The target was the DUF7683 domain-containing protein from Streptomyces.

Target sequence: MRFAISRFPKDEDFLESSIDVTSVGADAFSDLVGIPPTELIGDVPLTREHAERILQLTGITLDLEKYDYFLDPTAD

Starting nanobody, numbered sequentially along its chain: EVQLVESGGGLVKPGGSLRLSCAASGFTISSRAMAWFRQAPGKEREFVSAIWLSGYTLYADSVKGRFTISRDNAKNSLYLQMNSLRAEDTAVYYCAAGGSRFRYYREEYVEVWGQGTLVTVSS

Predicted complex (target, then binder):
């Protein structure tokens, strides 16, 4: 199972970027979003409540004024 | 045919509780992001709560701690438990189903709407 953080401009239905964050590991994301690792099989929206921890885990700064972000589990 | 039908609306006093139900047909609710929106008289429809495929839930600040969204996949139904109701919660409440990219809880990403059920909070 791989993980990416995807972002979409708020005014566009267009994937602007996707960053592989698989090295963080499913357990850390499970703790972050409160979803068991076996249930992390669908997109999870990332919100202001997640922003500090996402920065710590991934180095990604969420700009929630301009973008919507999702944690996307992907195959392989 | 894809359909959402709300029920459970009514008149309730401030501080009271009400449980809304939304029955889905033509699709399986566990395959979509599901949400509640509401529209007060003279105002724009606004986001209330959503639940994603993973079971992750989100609430508008105005209802956080008072409302609980849930789903029952066996009954193909979505619920909204509303506690500590206030006059400003008076609105028509809509059940909604979003696509895989239901983003930022905005109504333009809703693919299926219910007809709405009226909740009136009044002395």
């Amino acid at each position: 199972m791989r993980f990416a953080i995807s972002r979409f401009p708020k005014d566009e239905d267009f994937l602007e970027s996707s960053i592989d964050v698989t090295s963080v590991g499913a357990d850390a994301f499970s703790d972050l979003v409160g979803i068991p690792p076996t249930e992390l099989i669908g997109d999870v929206p990332l919100t202001r409540e997640h922003a500090e921890r996402i920065l710590q885990l991934t180095g990604i700064t969420l700009d929630l004024e301009k973008y919507d972000y999702f944690l996307d589990p992907t195959a392989d | 045919e894809v359909q959402l039908v709300e029920s459970g609306g009514g008149l309730v006093k401030p501080g009271g509780s009400l449980r809304l139900s939304c029955a889905a047909s033509g699709f399986t609710i566990s395959s979509r992001a599901m949400a509640w929106f509401r529209q007060a008289p003279g105002k724009e429809r606004e986001f209330v709560s959503a639940i994603w495929l993973s079971g992750y839930t989100l609430y508008a600040d105005s209802v956080k701690g008072r409302f609980t969204i849930s789903r029952d996949n066996a009954k193909n139904s979505l619920y909204l438990q509303m506690n500590s109701l206030r006059a400003e919660d008076t609105a028509v409440y809509y059940c909604a189903a979003g696509g895989s990219r239901f983003r930022y809880y905005r109504e333009e990403y809703v693919e299926v709407w219910g007809q709405g059920t009226l909740v009136t909070v009044s002395s």

Every structure and every effect on binding described here was computed by a prediction model, and none was measured.

## Design 1: S54G/Y56D

The first design made two substitutions in the binder's CDR2, S54G/Y56D, and ranked worse than the start. One removed a small polar side chain, and the other exchanged an aromatic ring for a short acid. Neither nanobody could be placed reliably on the target, so no contacts explained the difference. The start remained the working design.

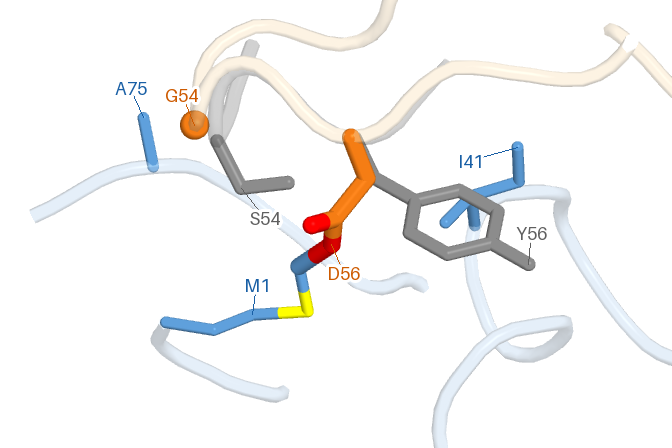
S54G/Y56D with target M1, I41 and A75, the old binder laid onto the new pose, showing old side chains in gray, new ones in orange and target residues in blue. In every panel, a dashed line is a polar contact in that particular model; the text goes by what most predictions agree on, which may be fewer bonds.

## Design 2: S54Y/Y104H

With S54Y in CDR2 and Y104H in CDR3, the nanobody was predicted to bind more weakly than the start. Position 54 gained a bulky ring, while position 104 received a smaller, more polar one. The binding mode was still uncertain, and the decline could not be assigned to either substitution.

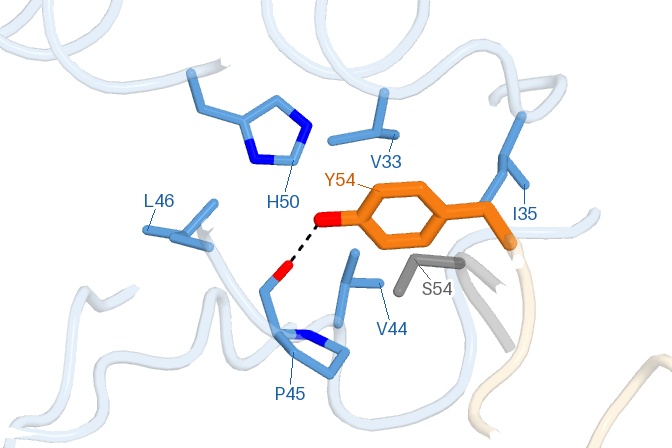
S54Y with target V33, I35, V44, P45 and H50, the old binder laid onto the new pose.

## Design 3: R101P/E108S

The CDR3 pair R101P/E108S was expected to make a stronger binder. Unlike the start, this design settled into a defined pose, with P101 resting against target F8, D43 and F70. S108 made no consistent contact.

Proline stiffens a loop and offers a compact nonpolar ring, which plausibly suited the two target phenylalanines. Because the substitutions came together, this comparison could not divide the credit. Both were carried into the working design.

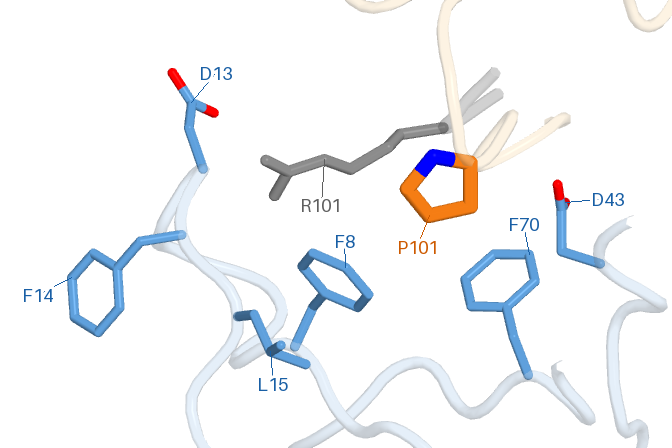
R101P with target F8, D13, F14, L15, D43 and F70.

## Design 4: R103H

R103H, in CDR3, ranked far worse than the new working design. The binder's arginine had lain against target F8 and F70, hydrogen-bonded to the backbone of P9 and E12, and formed a salt bridge with D68. With histidine, the nanobody had no dependable placement. Shorter and mostly uncharged, histidine probably could not serve all those partners at once.

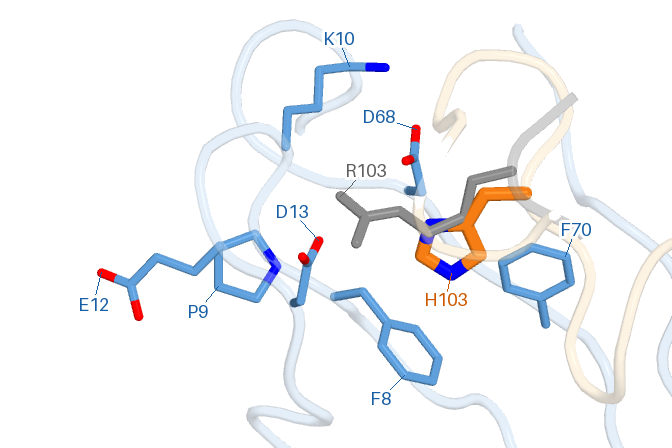
R103H among target F8, P9, E12, D68 and F70.

## Design 5: P101A/R103I

Combining P101A and R103I gave a design predicted to bind much more weakly. Both original residues had touched target F8 and F70, and without them the pose became uncertain. Alanine lacks proline's ring and rigidity, while isoleucine's side chain can form neither hydrogen bonds nor a salt bridge. Keeping these positions nonpolar was apparently not enough, though their separate costs were unknown.

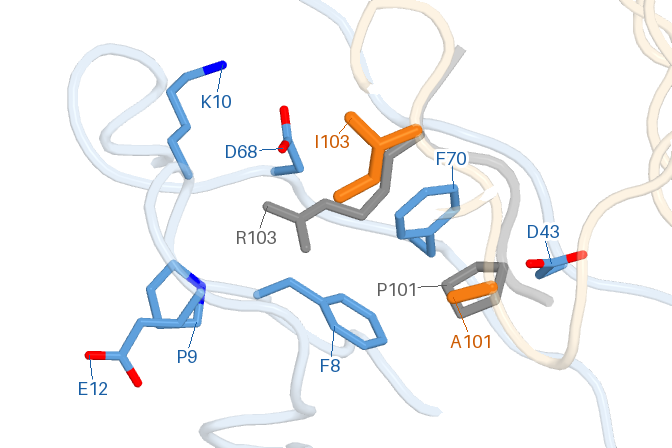
P101A/R103I with target F8, P9, E12, D43, D68 and F70.

## Design 6: F102L/R106Q

A much weaker binder was expected from F102L/R106Q, also in CDR3. Binder F102 had only grazed target D43 and F70, and binder R106 had hydrogen-bonded to the backbone of target K10. The variant could not be positioned with confidence. Such modest contacts did not fully explain so large a drop; the phenylalanine may have supported the loop's shape, or the arginine's charge may have suited this acidic part of the target.

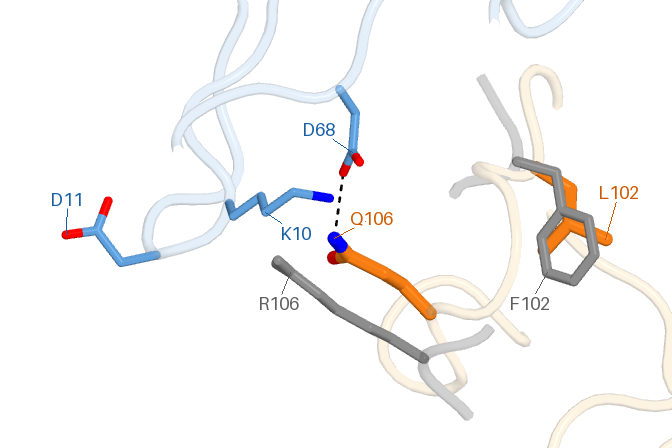
F102L/R106Q with target K10, D11 and D68.

## Design 7: S54R

S54R, alone in CDR2, ranked far worse. The serine had sat against target I35, whereas the arginine design had no well-defined pose. A long, charged side chain may have been hard to accommodate beside that nonpolar loop residue, so the working design kept its serine.

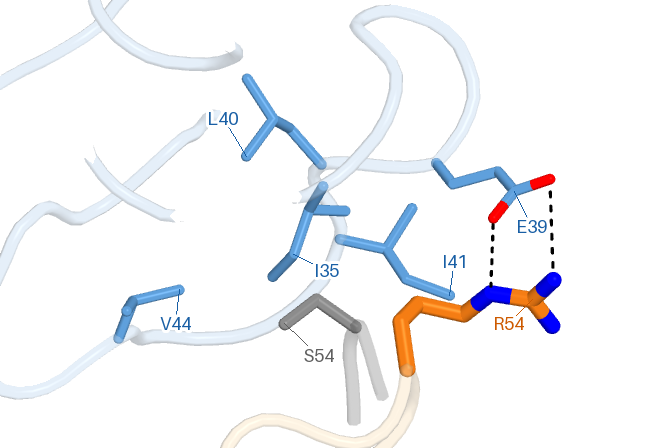
S54R with target I35, E39, L40, I41 and V44.

## Design 8: Y56H/R103F

Y56H/R103F changed both CDR2 and CDR3, and was predicted to bind far more weakly. Binder Y56 had nestled among target V33, I35, V44, P45 and H50, a largely nonpolar patch for which histidine offers less surface. Phenylalanine at binder position 103 could not supply arginine's backbone hydrogen bonds or its salt bridge to target D68. No reliable pose emerged, and either substitution could have been responsible.

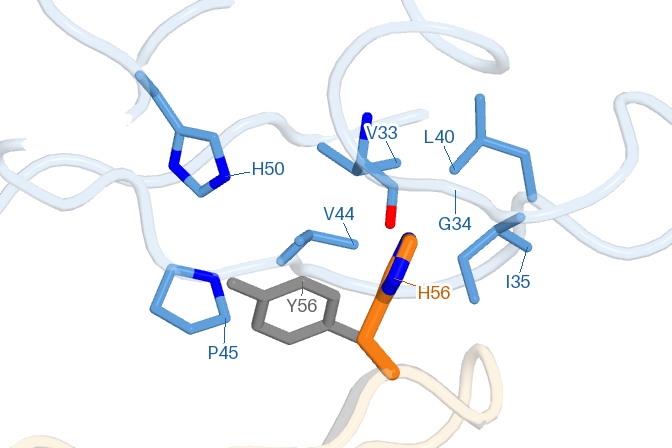
Y56H with target V33, I35, V44, P45 and H50, the variant laid onto the earlier design's pose.

## Design 9: Y105D

With Y105D in CDR3, the nanobody was predicted to bind more tightly. The tyrosine had made only glancing contact with target K10 and D68, while the aspartate formed a salt bridge with K10. It also brought a negative charge close to target D68, but the attraction to the lysine seemingly outweighed that repulsion. Y105D joined the working design.

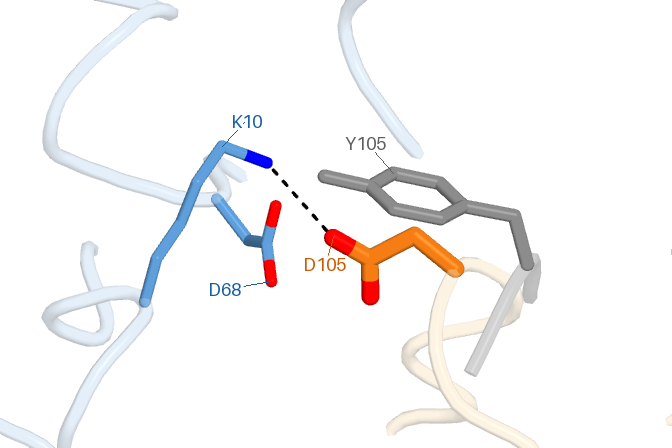
Y105D beside target K10 and D68.

## Design 10: R103F/D105E

R103F/D105E ranked far worse than the updated working design. Binder F103 retained arginine's packing against target F8, D68 and F70, but lost the salt bridge to D68 and the hydrogen bonds to the backbone of P9 and E12. Binder R106 picked up bonds to those same backbone positions without rescuing the design.

At binder position 105, glutamate behaved like aspartate, pairing with target K10 close to D68. The contacts therefore pointed to R103's lost polar interactions as the likelier cause, although neither substitution was tested alone.

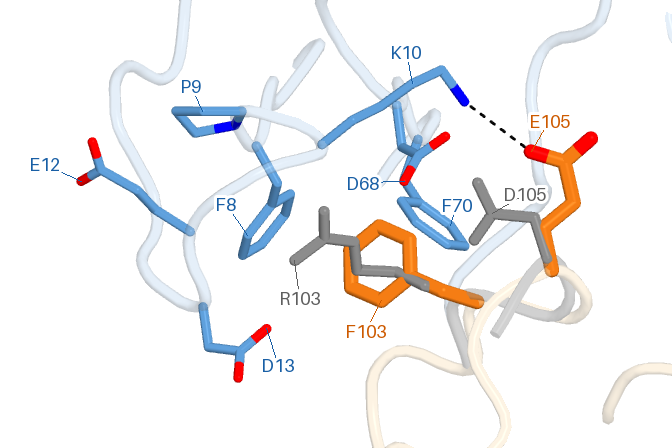
R103F/D105E with target F8, P9, K10, E12, D68 and F70.

## Design 11: P101R

P101R restored the starting residue and was expected to give a much weaker binder. Proline's fit against target F8, D43 and F70 gave way to an unresolved pose. Since nothing else changed, this showed that proline mattered in its own right, perhaps through its compact shape, its restraint on CDR3, or both.

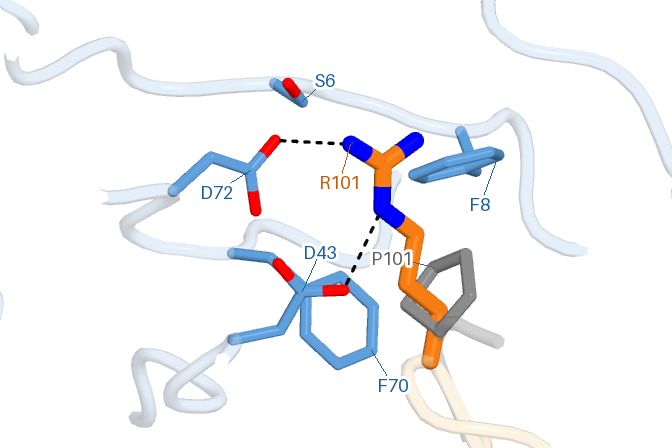
P101R with target S6, F8, D43, F70 and D72.

## Design 12: Y56D

On its own, Y56D was predicted to make binding far weaker. In the working design, the tyrosine contacted target V33, I35, V44, P45 and H50, and also hydrogen-bonded to H50. The aspartate design had no trustworthy placement. A short acid would cover little of this patch and is costly to bury among nonpolar groups, which probably accounted for the loss.

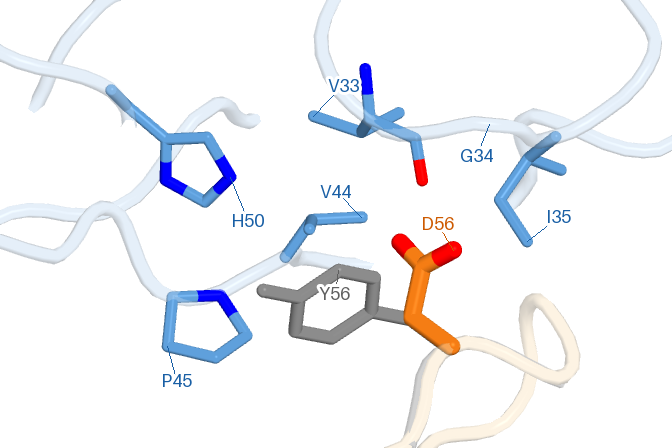
Y56D with target V33, I35, V44, P45 and H50, the variant laid onto the earlier design's pose.

## Design 13: W52M

The CDR2 substitution W52M ranked far worse. Tryptophan had leaned on target P45, and with methionine the pose was no longer secure. Proline rings often sit well against flat aromatic faces, so a flexible chain may have been a poor replacement despite being hydrophobic.

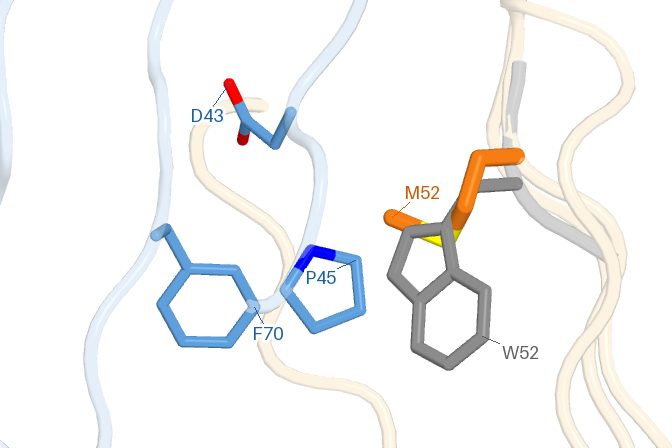
W52M with target D43, P45 and F70.

## Design 14: W52I/Y56R

The design carrying W52I/Y56R was predicted to bind much more weakly. It adopted a different pose, in which binder position 52 left target P45 and only brushed P9, K10 and E12. Binder R56 found no lasting partner in place of the tyrosine's nonpolar patch. Removing both aromatic side chains probably cost CDR2 its hold on the original site.

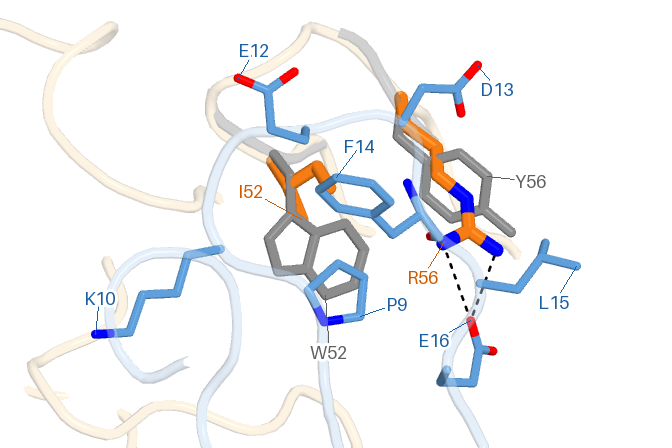
W52I/Y56R with target P9, K10, E12 and D13, the old binder laid onto the new pose.

## Design 15: Y109S

Y109S, in CDR3, was expected to produce a much stronger binder. The tyrosine had only skimmed target K10, E12 and D13, and the serine made no persistent contact at all. The gains appeared nearby: binder R106 now lay against target E12 and formed a salt bridge with target D13, while binder S108 hydrogen-bonded to that same aspartate.

Removing a bulky, loosely engaged ring may have let its neighbors settle against this acidic loop. Y109S became part of the working design.

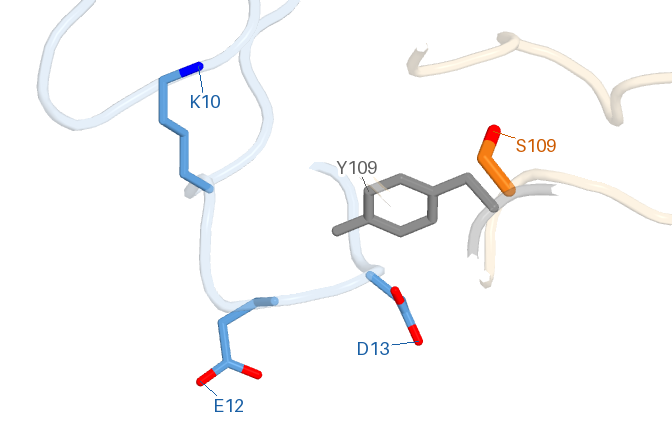
Y109S with target K10, E12 and D13.

## Design 16: W52F

W52F ranked about the same as the working design. Phenylalanine rested on target P45 just as tryptophan had. Set beside the methionine result, this suggested that the position needed an aromatic face and that a single ring could provide it. The working design retained W52.

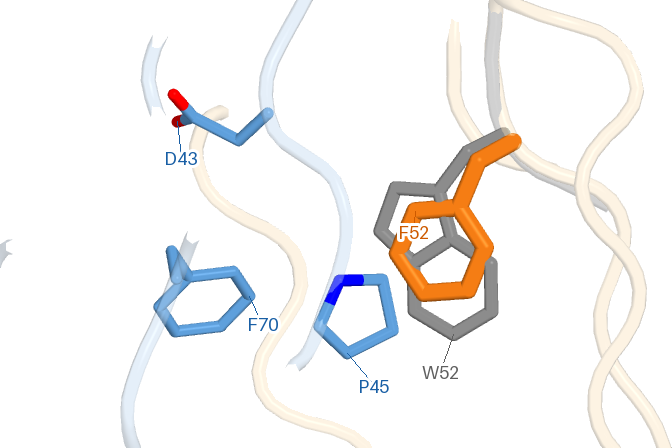
W52F with target D43, P45 and F70.

## Design 17: L53I

L53I, in CDR2, was predicted to bind about as tightly as the working design. Leucine and isoleucine each made only light contact with target I41, so moving the side chain's branch point apparently mattered little. The substitution was not carried forward.

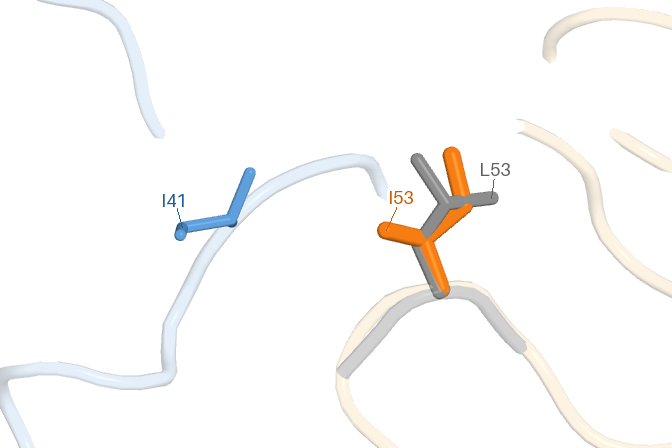
L53I beside target I41.

## Design 18: S54K

With S54K, the nanobody was expected to be a far weaker binder. Serine had been tucked against target I35, and lysine left the binding mode uncertain. The result echoed S54R and supported the idea that this spot poorly tolerated long, positive side chains, even on an acidic target.

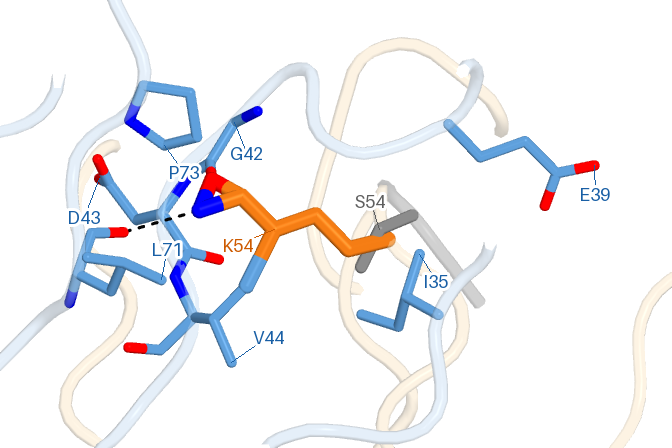
S54K with target I35, E39, G42, D43 and V44.

## Design 19: S54N

S54N ranked worse than the working design. Asparagine preserved the contact with target I35 and added hydrogen bonds to the target backbone at I41, G42 and D43, but binder P101 lost its contact with D43. Fitting the larger side chain may have disturbed CDR3's seating, and the new bonds may not have repaid the cost of taking polar groups out of water. Serine stayed.

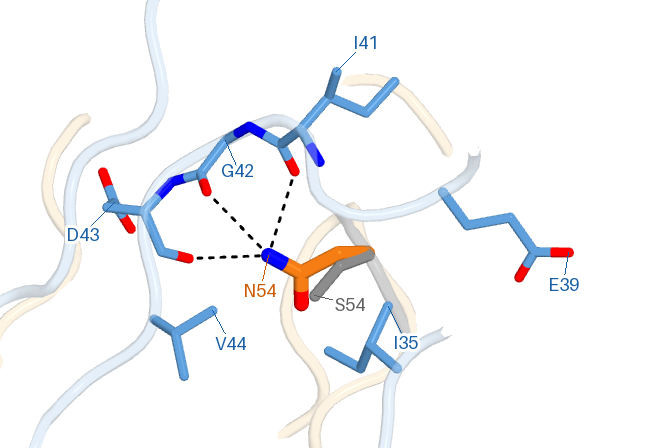
S54N with target I35, I41, G42 and D43.

## The overall best design

The best was design 15, which carried R101P/Y105D/E108S/Y109S, all in CDR3. It ranked far better than the start and had a confidently predicted interface.

Its sequence: EVQLVESGGGLVKPGGSLRLSCAASGFTISSRAMAWFRQAPGKEREFVSAIWLSGYTLYADSVKGRFTISRDNAKNSLYLQMNSLRAEDTAVYYCAAGGSPFRYDRESSVEVWGQGTLVTVSS

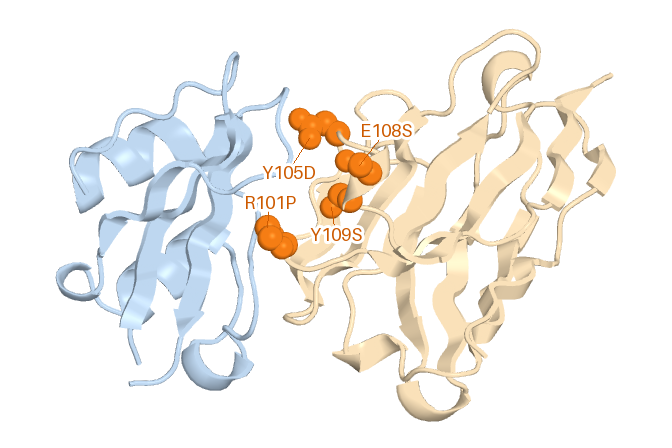
The whole complex, with the target in pale blue, the binder in pale orange and the side chains of R101P/Y105D/E108S/Y109S as orange spheres.

## What this target wanted from a binder

In the binder's CDR2, the predictions favored aromatic side chains against a mostly nonpolar surface. Tyrosine at 56 covered target V33, I35, V44 and P45 and hydrogen-bonded to H50, while either tryptophan or phenylalanine at 52 suited target P45. A small serine at 54 was preferred beside target I35, and binder L58 added contact with target T47.

In CDR3, they favored proline at 101 and arginine at 103 against target F8 and F70, with the arginine also reaching target D68 and the backbone of P9 and E12. Polar contacts surrounded this pair: binder S100 met target D43, binder D105 paired with target K10, and binder R106 and S108 engaged target D13. A small residue at 109 appeared to give those last two room.

The predictions argued against replacing the binder's P101 or R103, enlarging position 54, dropping the aromatic ring at 52, putting a charge at 56 or keeping tyrosine at 109. They also favored judging each side chain together with its neighbors, since S54N added hydrogen bonds and ranked worse, while Y109S made no lasting contact of its own and ranked far better.